An isoleucine, with its branched hydrophobic side chain, lay among the strands of the binding site on the target, a pyridoxamine 5'-phosphate oxidase-related FMN-binding protein from Actinomycetes. An 89-residue minibinder was modelled against this site.

Target sequence: MTEGERDRQLQVLDVDECYRLLATEQIGRLGVNAEHYPLIFPVNFALDGTTIVIRTDTGTKLSAADHANVTFEVDQIDRGTRAGWSVLVRGLAEEVTAEHRAELVERTRASGVEPWAPGEHGHWMRLIPQQISGRRIVPGRLPPAFEPAAYP

Starting binder sequence: MKYLIISDKELKDILEEAKKDDSLKELLKKHKIKDSKDLLFYLAEHYENYVLNGKYRFNFDDDEELSDELFAAIYKLAIKNGAEEFEEE

Backbone model:
Amino acid sequence: MTEGERDRQLQVLDVDECYRLLATEQIGRLGVNAEHYPLIFPVNFALDGTTIVIRTDTGTKLSAADHANVTFEVDQIDRGTRAGWSVLVRGLAEEVTAEHRAELVERTRASGVEPWAPGEHGHWMRLIPQQISGRRIVPGRLPPAFEPAAYP
Amino acid sequence: MKYLIISDKELKDILEEAKKDDSLKELLKKHKIKDSKDLLFYLAEHYENYVLNGKYRFNFDDDEELSDELFAAIYKLAIKNGAEEFEEE
């Protein structure tokens, strides 16, 4: 047992810290209910204020997310120290297409979402958070494998 | 610049009250607002929002937004149904 493992602590994050941490990352996991399963997709994202703008090439599965409740998760975990953080968002998503108001389309595209891989990323989605929660594991005692209070 | 803080329950109450007015009912239909999810999308399209776990803070500008018939009605109903408003300089 390493010294860092004995001293880990679990911190429940407030909403401001959750948004701050989201702003430091560009890849998240979008959760949708489709085809009788909870499907999870890696997606490029950025914040437009507190709205999450998502860009992806999985358009057919994103139609299941349109006007639907979805989840969105971002984390950063260091395997060596077993420390890091995670943020979970529950909210409503809509695909933004050319049929939407021009101002919304322009604002969505201007959010600065950049794909990490070459290829087509022709679908844009806006996720309006309804609930946001998170936890951080810091050097100290290892927490139990799952703490329900960090994910309401 | 002003803020409204609106809960999920208040979104539903506002919508139900707006549906009782024939002119607002037609305006809701024009904007394809059928339920509180649609109302939330409408507000989020016009305003930056901030999540407070079960409540939403929307920023708006009095001069421009209150000239829009639908938003002015939603704002009035929000205040009537207990939504809080704040002003920032």
């Amino acid at each position: 047992m390493t010294e860092g493992e004995r001293d880990r602590q679990l911190q429940v994050l407030d909403v401001d810290e959750c948004y701050r941490l989201l702003a430091t990352e560009q890849i998240g996991r979008l959760g949708v209910n489709a085809e009788h399963y909870p499907l999870i997709f890696p997606v490029n994202f950025a914040l437009d204020g507190t709205t999450i703008v998502i860009r992806t090439d999985t358009g057919t599965k994103l139609s299941a997310a349109d006007h639907a409740n979805v989840t969105f998760e971002v984390d950063q975990i260091d395997r060596g120290t077993r420390a890091g953080w995670s943020v979970l968002v529950r909210g409503l998503a809509e695909e933004v297409t050319a049929e939407h108001r021009a101002e919304l389309v322009e604002r969505t595209r201007a959010s600065g979402v950049e794909p990490w891989a070459p290829g087509e990323h022709g679908h844009w989605m806006r996720l309006i958070p309804q609930q946001i929660s998170g936890r951080r594991i810091v050097p100290g005692r290892l927490p139990p494998a799952f703490e329900p209070a960090a994910y309401p | 610049m002003k803020y409204l803080i609106i809960s999920d329950k208040e979104l539903k109450d506002i919508l139900e009250e707006a549906k009782k007015d024939d002119s607002l009912k037609e305006l809701l239909k024009k904007h394809k607002i059928k339920d509180s999810k649609d109302l939330l999308f409408y507000l989020a399209e016009h305003y930056e929002n901030y999540v407070l776990n079960g409540k939403y803070r929307f920023n708006f500008d009095d001069d421009e937004e209150l000239s829009d018939e639908l938003f002015a009605a939603i704002y009035k109903l929000a205040i009537k149904n207990g939504a809080e408003e704040f002003e920032e300089e």

Every structure here was computed, and every effect on binding was judged from a prediction model's assessment of the interface rather than measured.

That isoleucine, target Ile128, was covered by Leu40, Phe41 and Ala44 from the binder's third helix. The binder's second strand, including Asn49, Tyr50 and Val51, ran past target Thr50 toward target Gln130. Each mutant was made from and compared with the template, the best design so far, beginning with the starting binder.

The first mutant changed glutamate 48 to lysine, asparagine 49 to threonine and tyrosine 56 to lysine, and was predicted to weaken binding. In the template, Glu48 rested on target Gly49, Asn49 hydrogen-bonded to target Thr50 and Thr51, and Tyr56 bonded to target Gln130. The mutant could not be placed reliably, so its contacts were unknown.

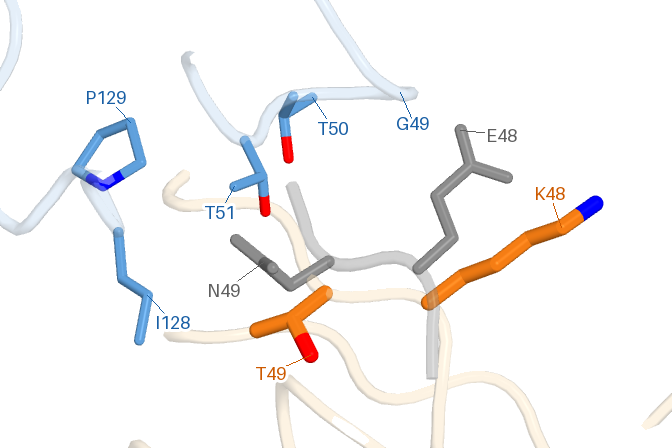
Asparagine 49 to threonine and glutamate 48 to lysine are overlaid on the template's pose, with old side chains gray, new ones orange and target residues, including Gly49, Thr50 and Thr51, blue. Only one of the repeated predictions is pictured each time, with dashes for its possible hydrogen bonds; the discussion ignores those that don't recur across predictions.

Mutating alanine 44 to glutamine and glutamate 45 to tyrosine gave a predicted loss. Binder Ala44 had sat against target Ile128, and Glu45 against target Leu104, near the like charge of target Glu94. No dependable pose emerged, though glutamine may have been too long for the space a methyl group had filled.

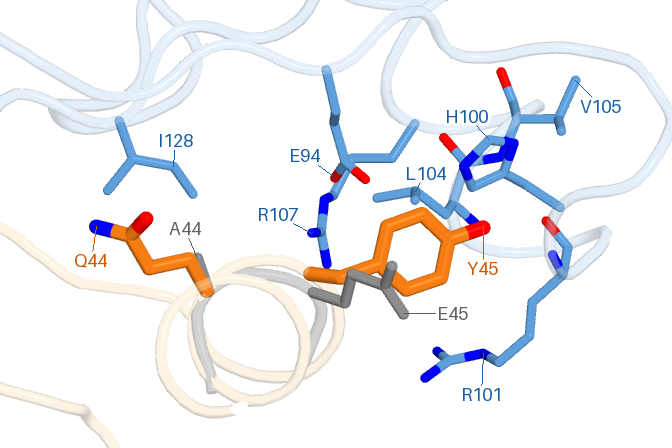
Glutamate 45 to tyrosine and alanine 44 to glutamine are laid onto the template's pose near target Glu94, Leu104 and Ile128.

Changing tyrosine 50 to threonine and valine 51 to proline was predicted to strengthen binding greatly. Binder Tyr50 had touched target Val15, Tyr19 and Thr50 and hydrogen-bonded to target Asp16, whereas threonine only grazed target Thr50. Proline, however, kept valine's contacts with target Pro129 and Gln130 and added target Tyr19, Gln131 and Ile132. Its ring restricts the backbone and may have settled the strand against this surface, although neither mutation was tested alone.

Elsewhere, binder Asp8 and Asp35 gained hydrogen bonds to target Gln130 and His67, respectively, while binder Asn49 and Tyr56 lost theirs to target Thr51 and Gln130. This mutant became the template.

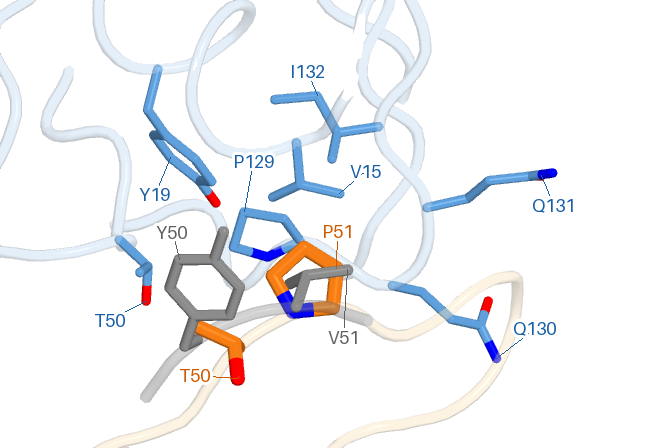
Valine 51 to proline and tyrosine 50 to threonine appear with target Val15, Tyr19 and Pro129 through Ile132.

The combination of aspartate 35 to serine, aspartate 38 to phenylalanine and asparagine 49 to glutamate came out far behind in the prediction. Binder Asp35 had hydrogen-bonded to target His67, which Asp38 only brushed, and the Asn49 backbone had bonded to target Thr50. The mutant's position was too uncertain to show what replaced these contacts.

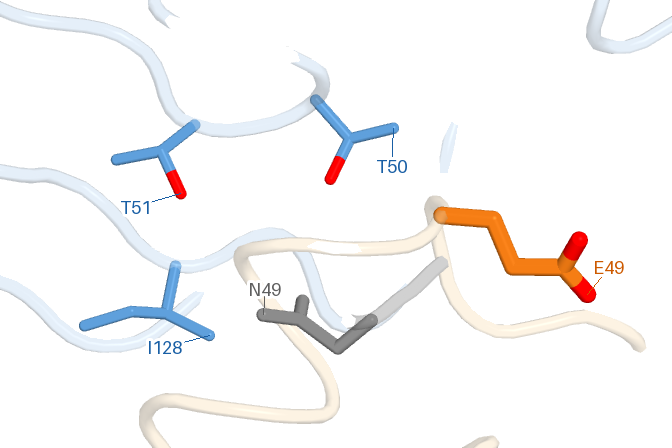
Asparagine 49 to glutamate is superimposed on the template's pose beside target Thr50, Thr51 and Ile128.

A mutant with leucine 40 to phenylalanine and glutamate 45 to tyrosine was expected to reduce affinity sharply. Locally, both looked useful: Phe40 added target Ile128 to leucine's contact with target Leu92, and Tyr45 replaced a like-charge pairing with a hydrogen bond to target Glu94. Binder Tyr56 also regained its bond to target Gln130. However, binder Pro51 left target Tyr19 and binder Gly54 lost its backbone bonds to target Gln130, and these distant losses may have outweighed the gains.

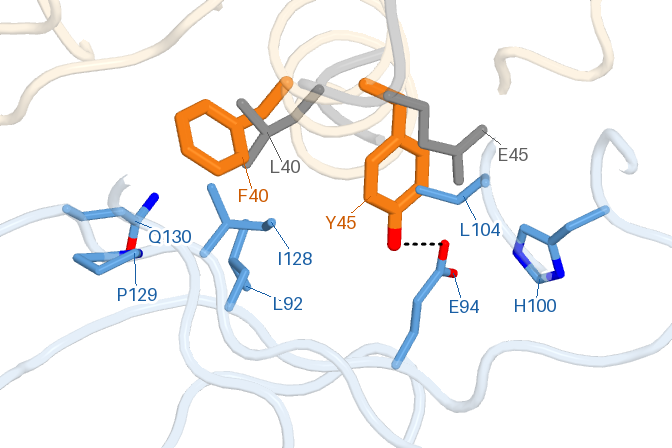
Glutamate 45 to tyrosine and leucine 40 to phenylalanine are shown with target Leu92, Glu94, Leu104 and Ile128.

Lysine 37 to leucine, proline 51 to valine and asparagine 53 to tyrosine together produced a large predicted loss. Binder Lys37 had lain against target His67 and Leu92 and hydrogen-bonded to the histidine's backbone, which a leucine side chain cannot do. Asn53 had scarcely reached target Gln130. Losing the lysine's bond or the proline's broad packing could have mattered, but no trustworthy pose was available to tell.

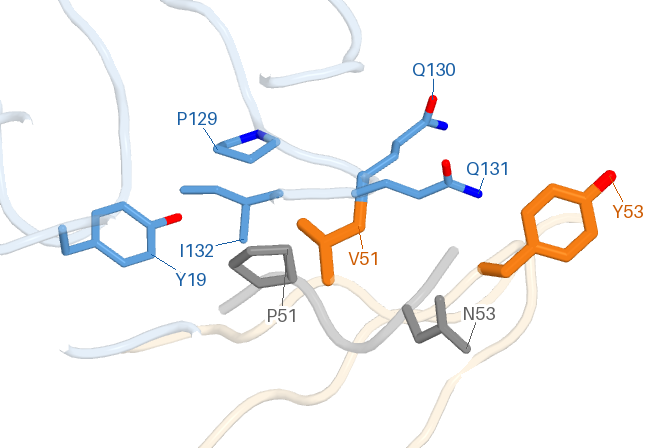
Proline 51 to valine and asparagine 53 to tyrosine are drawn beside target Tyr19 and Pro129 through Ile132.

Mutation of asparagine 49 to alanine, proline 51 to valine and leucine 66 to isoleucine was predicted to weaken binding severely. The complex was poorly defined. Binder Leu66 had made no lasting target contact, and Asn49 had bonded to target Thr50 through its backbone, which alanine could in principle preserve. Suspicion therefore fell on the missing proline, without proof.

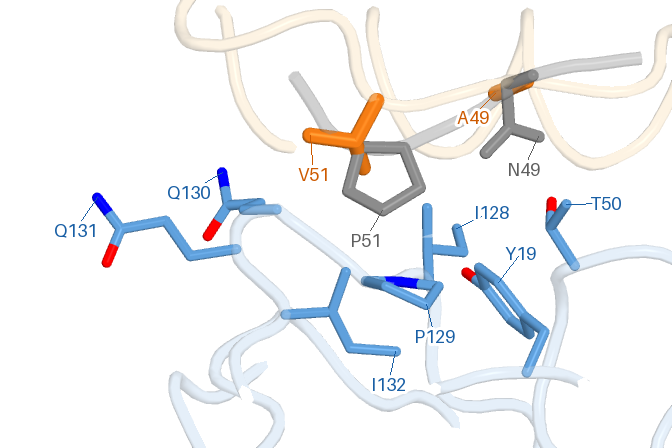
Proline 51 to valine and asparagine 49 to alanine appear near target Tyr19, Thr50 and Gln130.

With lysine 37 to leucine, glycine 54 to asparagine and lysine 55 to glutamate, the design fell far behind in the prediction and had no reliable pose. Binder Lys55 had been marginal, but Lys37 had bonded to target His67 and the Gly54 backbone to target Gln130. Glycine adopts backbone angles that other residues find harder, so its replacement may have disturbed the loop.

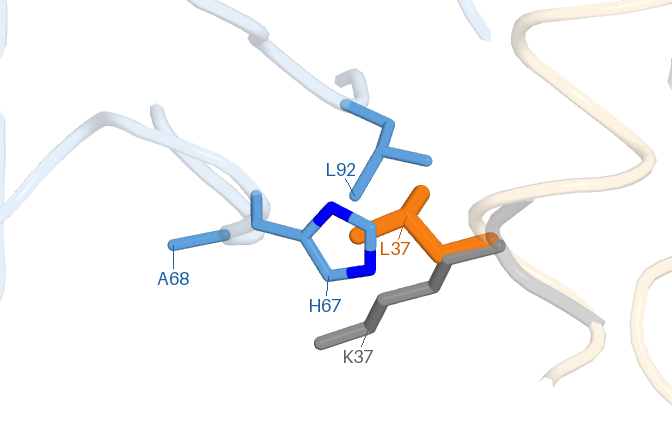
Lysine 37 to leucine is overlaid on the template's pose by target His67, Ala68 and Leu92.

The next mutant, carrying lysine 37 to arginine, alanine 44 to valine and leucine 52 to phenylalanine, was expected to reduce affinity greatly. Each mutation added bulk, whether at the binder's contact with target His67, against target Ile128 or at its faint touch on target Gln130. Crowding was a plausible cause, but the uncertain placement left it unconfirmed.

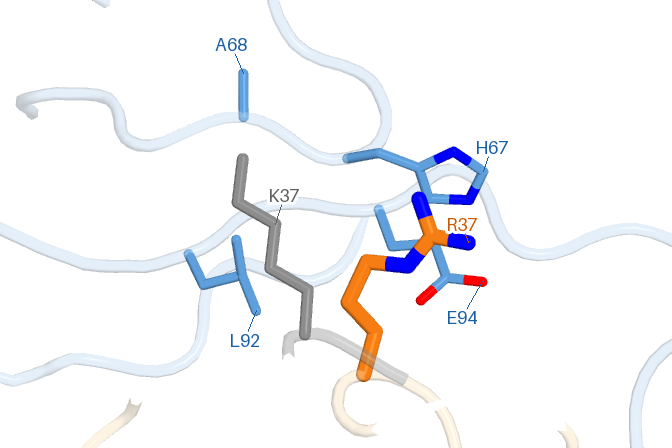
Lysine 37 to arginine is shown with target His67, Leu92 and Glu94.

Changing aspartate 38 to isoleucine, leucine 40 to methionine and tyrosine 56 to phenylalanine brought a large predicted loss. Ile38 now leaned on target His67 and Met40 reached target Ile128, while Phe56 kept target Pro129 and Gln130 but lost Ile128. Meanwhile, binder Asp35 and Lys37 both lost their hydrogen bonds to target His67. Hydrophobic contact apparently made a poor substitute for polar partners around this histidine.

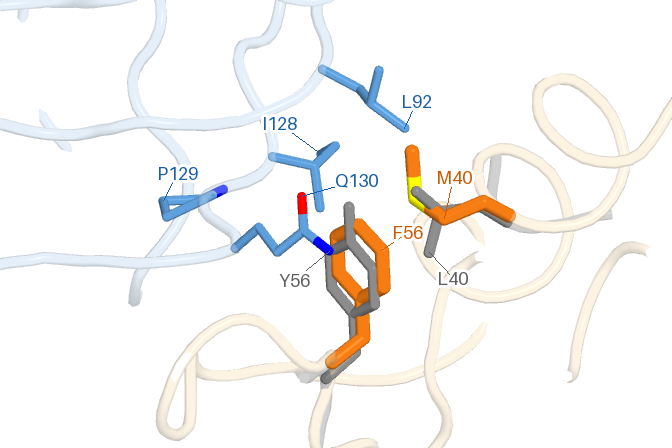
Tyrosine 56 to phenylalanine and leucine 40 to methionine are drawn with target Leu92 and Ile128 through Gln130.

Aspartate 22 to proline, paired with glutamate 45 to tyrosine, came out behind in the prediction. Tyr45 hydrogen-bonded to target Glu94 and, through its backbone, to target Arg107, and extended its packing to target Arg126 and Ile128. Binder position 22 had no steady target contact before or after. The contacts did not explain the loss, although proline may have strained the binder's second helix.

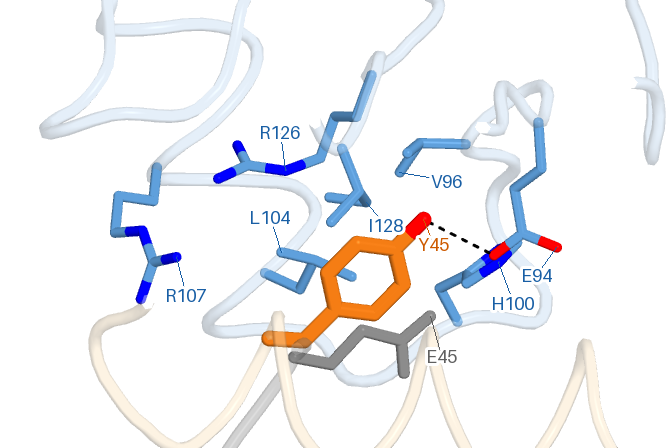
Glutamate 45 to tyrosine appears among target Glu94, Leu104, Arg107 and Arg126.

Together, aspartate 35 to glutamate, phenylalanine 41 to histidine and glutamate 45 to glycine were predicted to weaken binding greatly. Binder Phe41 had spanned target His67, Leu92, Ala93, Glu94 and Ile128. No clear binding mode remained, perhaps because histidine was too polar for that patch, glycine loosened the helix, or the longer Glu35 missed target His67.

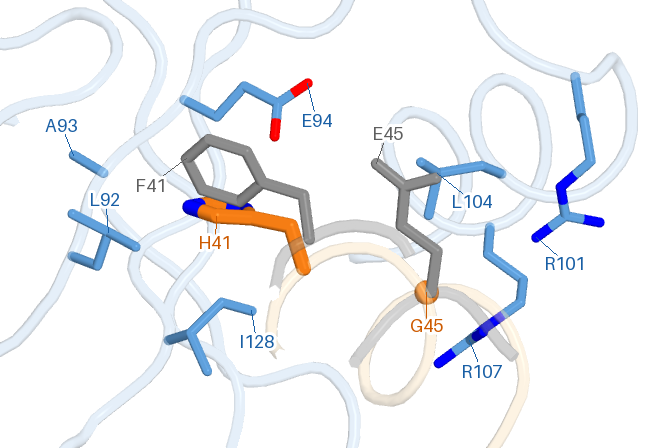
Phenylalanine 41 to histidine and glutamate 45 to glycine are shown near target Leu92, Glu94, Leu104 and Ile128.

For phenylalanine 41 to methionine, alanine 44 to asparagine and tyrosine 56 to phenylalanine, the result was a large predicted loss. Met41 touched only target Glu94 and Leu104, abandoning most of the ring's footprint, and binder Pro51 lost target Tyr19. Phe56 retained the tyrosine's packing. New hydrogen bonds from binder Asn44 and Asn49 to target Thr51 and Pro129 seemingly could not compensate.

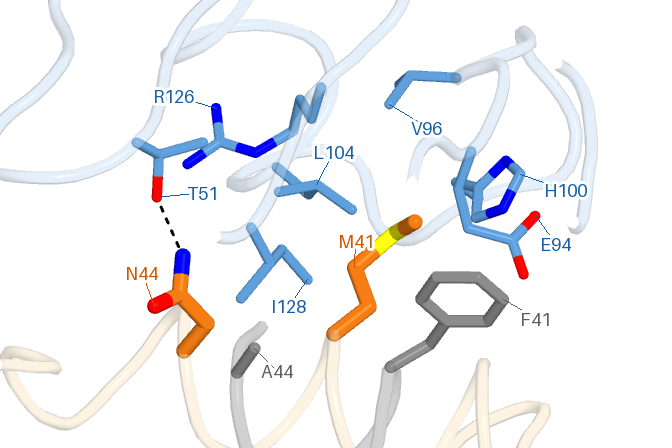
Phenylalanine 41 to methionine and alanine 44 to asparagine appear with target Thr51, Glu94, Leu104 and Ile128.

A mutant combining glutamate 45 to tyrosine, asparagine 49 to proline and threonine 50 to tyrosine was expected to enhance affinity. Tyr45 removed the like charge beside target Glu94, hydrogen-bonded to it and lay against target Leu104 and Arg126. Pro49 kept the backbone bond to target Thr50 and added contact with target Ile128, while the restored Tyr50 recovered target Val15 and the bond to target Asp16. Since Tyr45 had previously appeared only in losing mutants, any benefit from it probably depended on the accompanying residues. All three mutations entered the template.

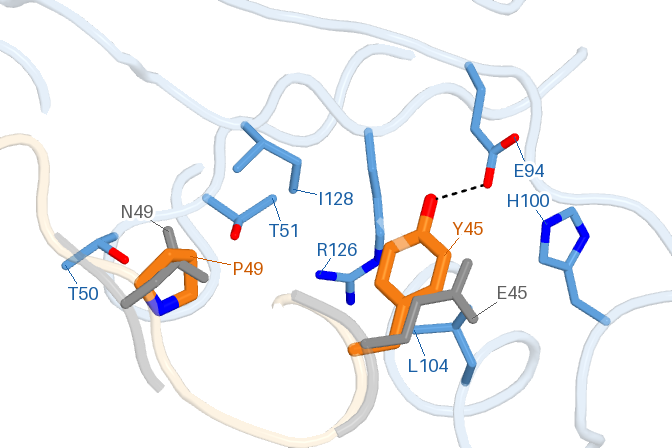
Glutamate 45 to tyrosine and asparagine 49 to proline are drawn with target Thr50, Glu94, Arg126 and Ile128.

Mutating aspartate 38 to glutamate, leucine 40 to aspartate and tyrosine 50 to phenylalanine left the design far behind in the prediction. Aspartate put a charge where leucine had met the hydrophobic target Leu92, and phenylalanine lacked the hydroxyl for bonding to target Asp16. Either seemed likelier to matter than the peripheral position 38, but the mutant could not be positioned with confidence.

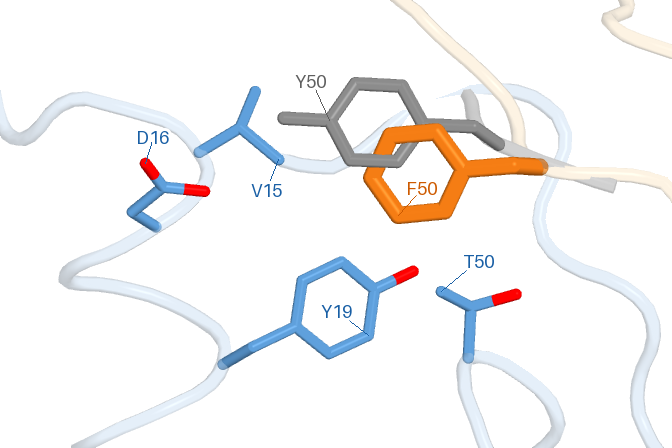
Tyrosine 50 to phenylalanine is shown beside target Val15, Asp16 and Tyr19.

Proline 49 to lysine with proline 51 to alanine was predicted to weaken binding sharply. The first ring had rested on target Ile128, and the second on target Tyr19, Pro129, Gln130 and Ile132. The lack of a settled pose was consistent with a loss of both packing and backbone rigidity.

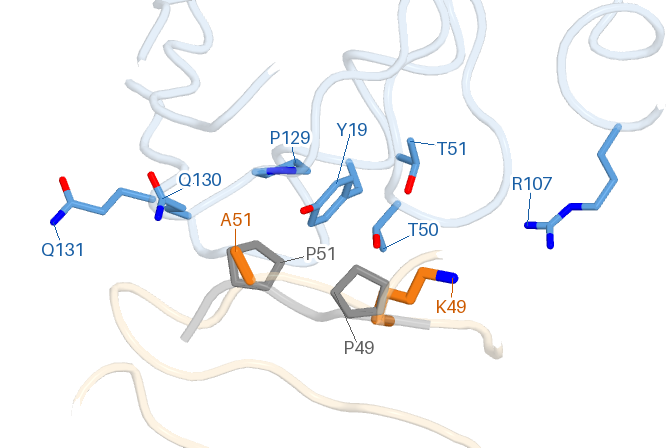
Proline 51 to alanine and proline 49 to lysine appear near target Tyr19, Thr50 and Pro129.

Changing leucine 40 to phenylalanine, tyrosine 56 to valine and aspartate 62 to asparagine gave a predicted gain, and all three were kept. Phe40 extended from target Leu92 to Ile128 and Gln130, while the smaller Val56 gave up target Ile128 but stayed on Gln130. Binder position 62 made no steady target contact, and binder Gly54 lost a bond to target Gln130 but kept their backbone pairing. Phe40 and Tyr45 had fared badly together earlier, so the revised strand or the room left by Val56 may have helped accommodate the ring.

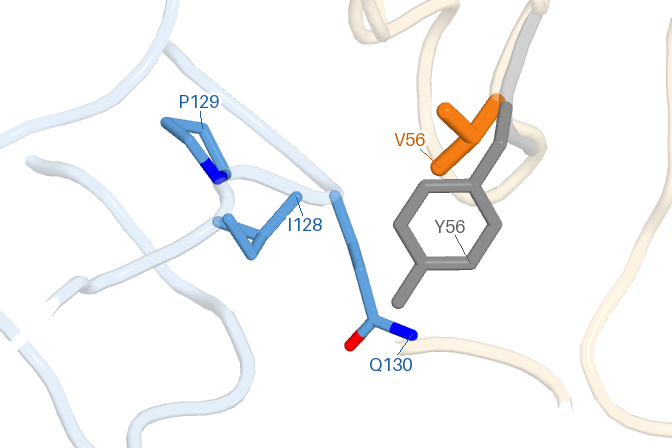
Tyrosine 56 to valine is drawn with target Ile128, Pro129 and Gln130.

This last mutant was the best overall, far ahead of the starting binder in the prediction and with a confidently modelled interface. It differed from the start by Phe40, Tyr45, Pro49, Pro51, Val56 and Asn62.

Final binder sequence: MKYLIISDKELKDILEEAKKDDSLKELLKKHKIKDSKDLFFYLAYHYEPYPLNGKVRFNFDNDEELSDELFAAIYKLAIKNGAEEFEEE

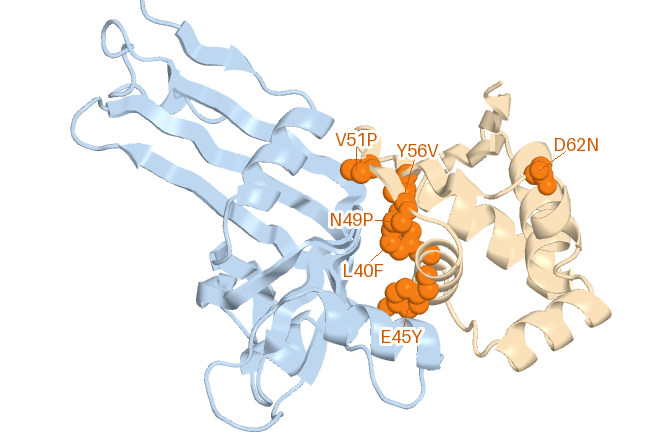
The whole final complex is shown with the target pale blue, the binder pale orange and side chains that differ from the start as orange spheres.

The predictions favored a binder helix with aromatic rings at positions 40 and 41 over target Leu92 and Ile128, a small alanine at 44, and, in suitable company, a tyrosine at 45 bonded to target Glu94. They favored polar partners for target His67, supplied by binder Asp35 and Lys37. Beyond the helix, they preferred prolines at 49 and 51, with Gly54 pairing with the backbone of target Gln130. Binder positions 50 and 56 were more accommodating, ending as a tyrosine bonded to target Asp16 and a valine against target Gln130. The changes to avoid, each seen only alongside other mutations, were a charge at 40, replacement of Phe41, extra bulk at 44, and loss of Pro51, Gly54 or the hydrogen bonds to target His67.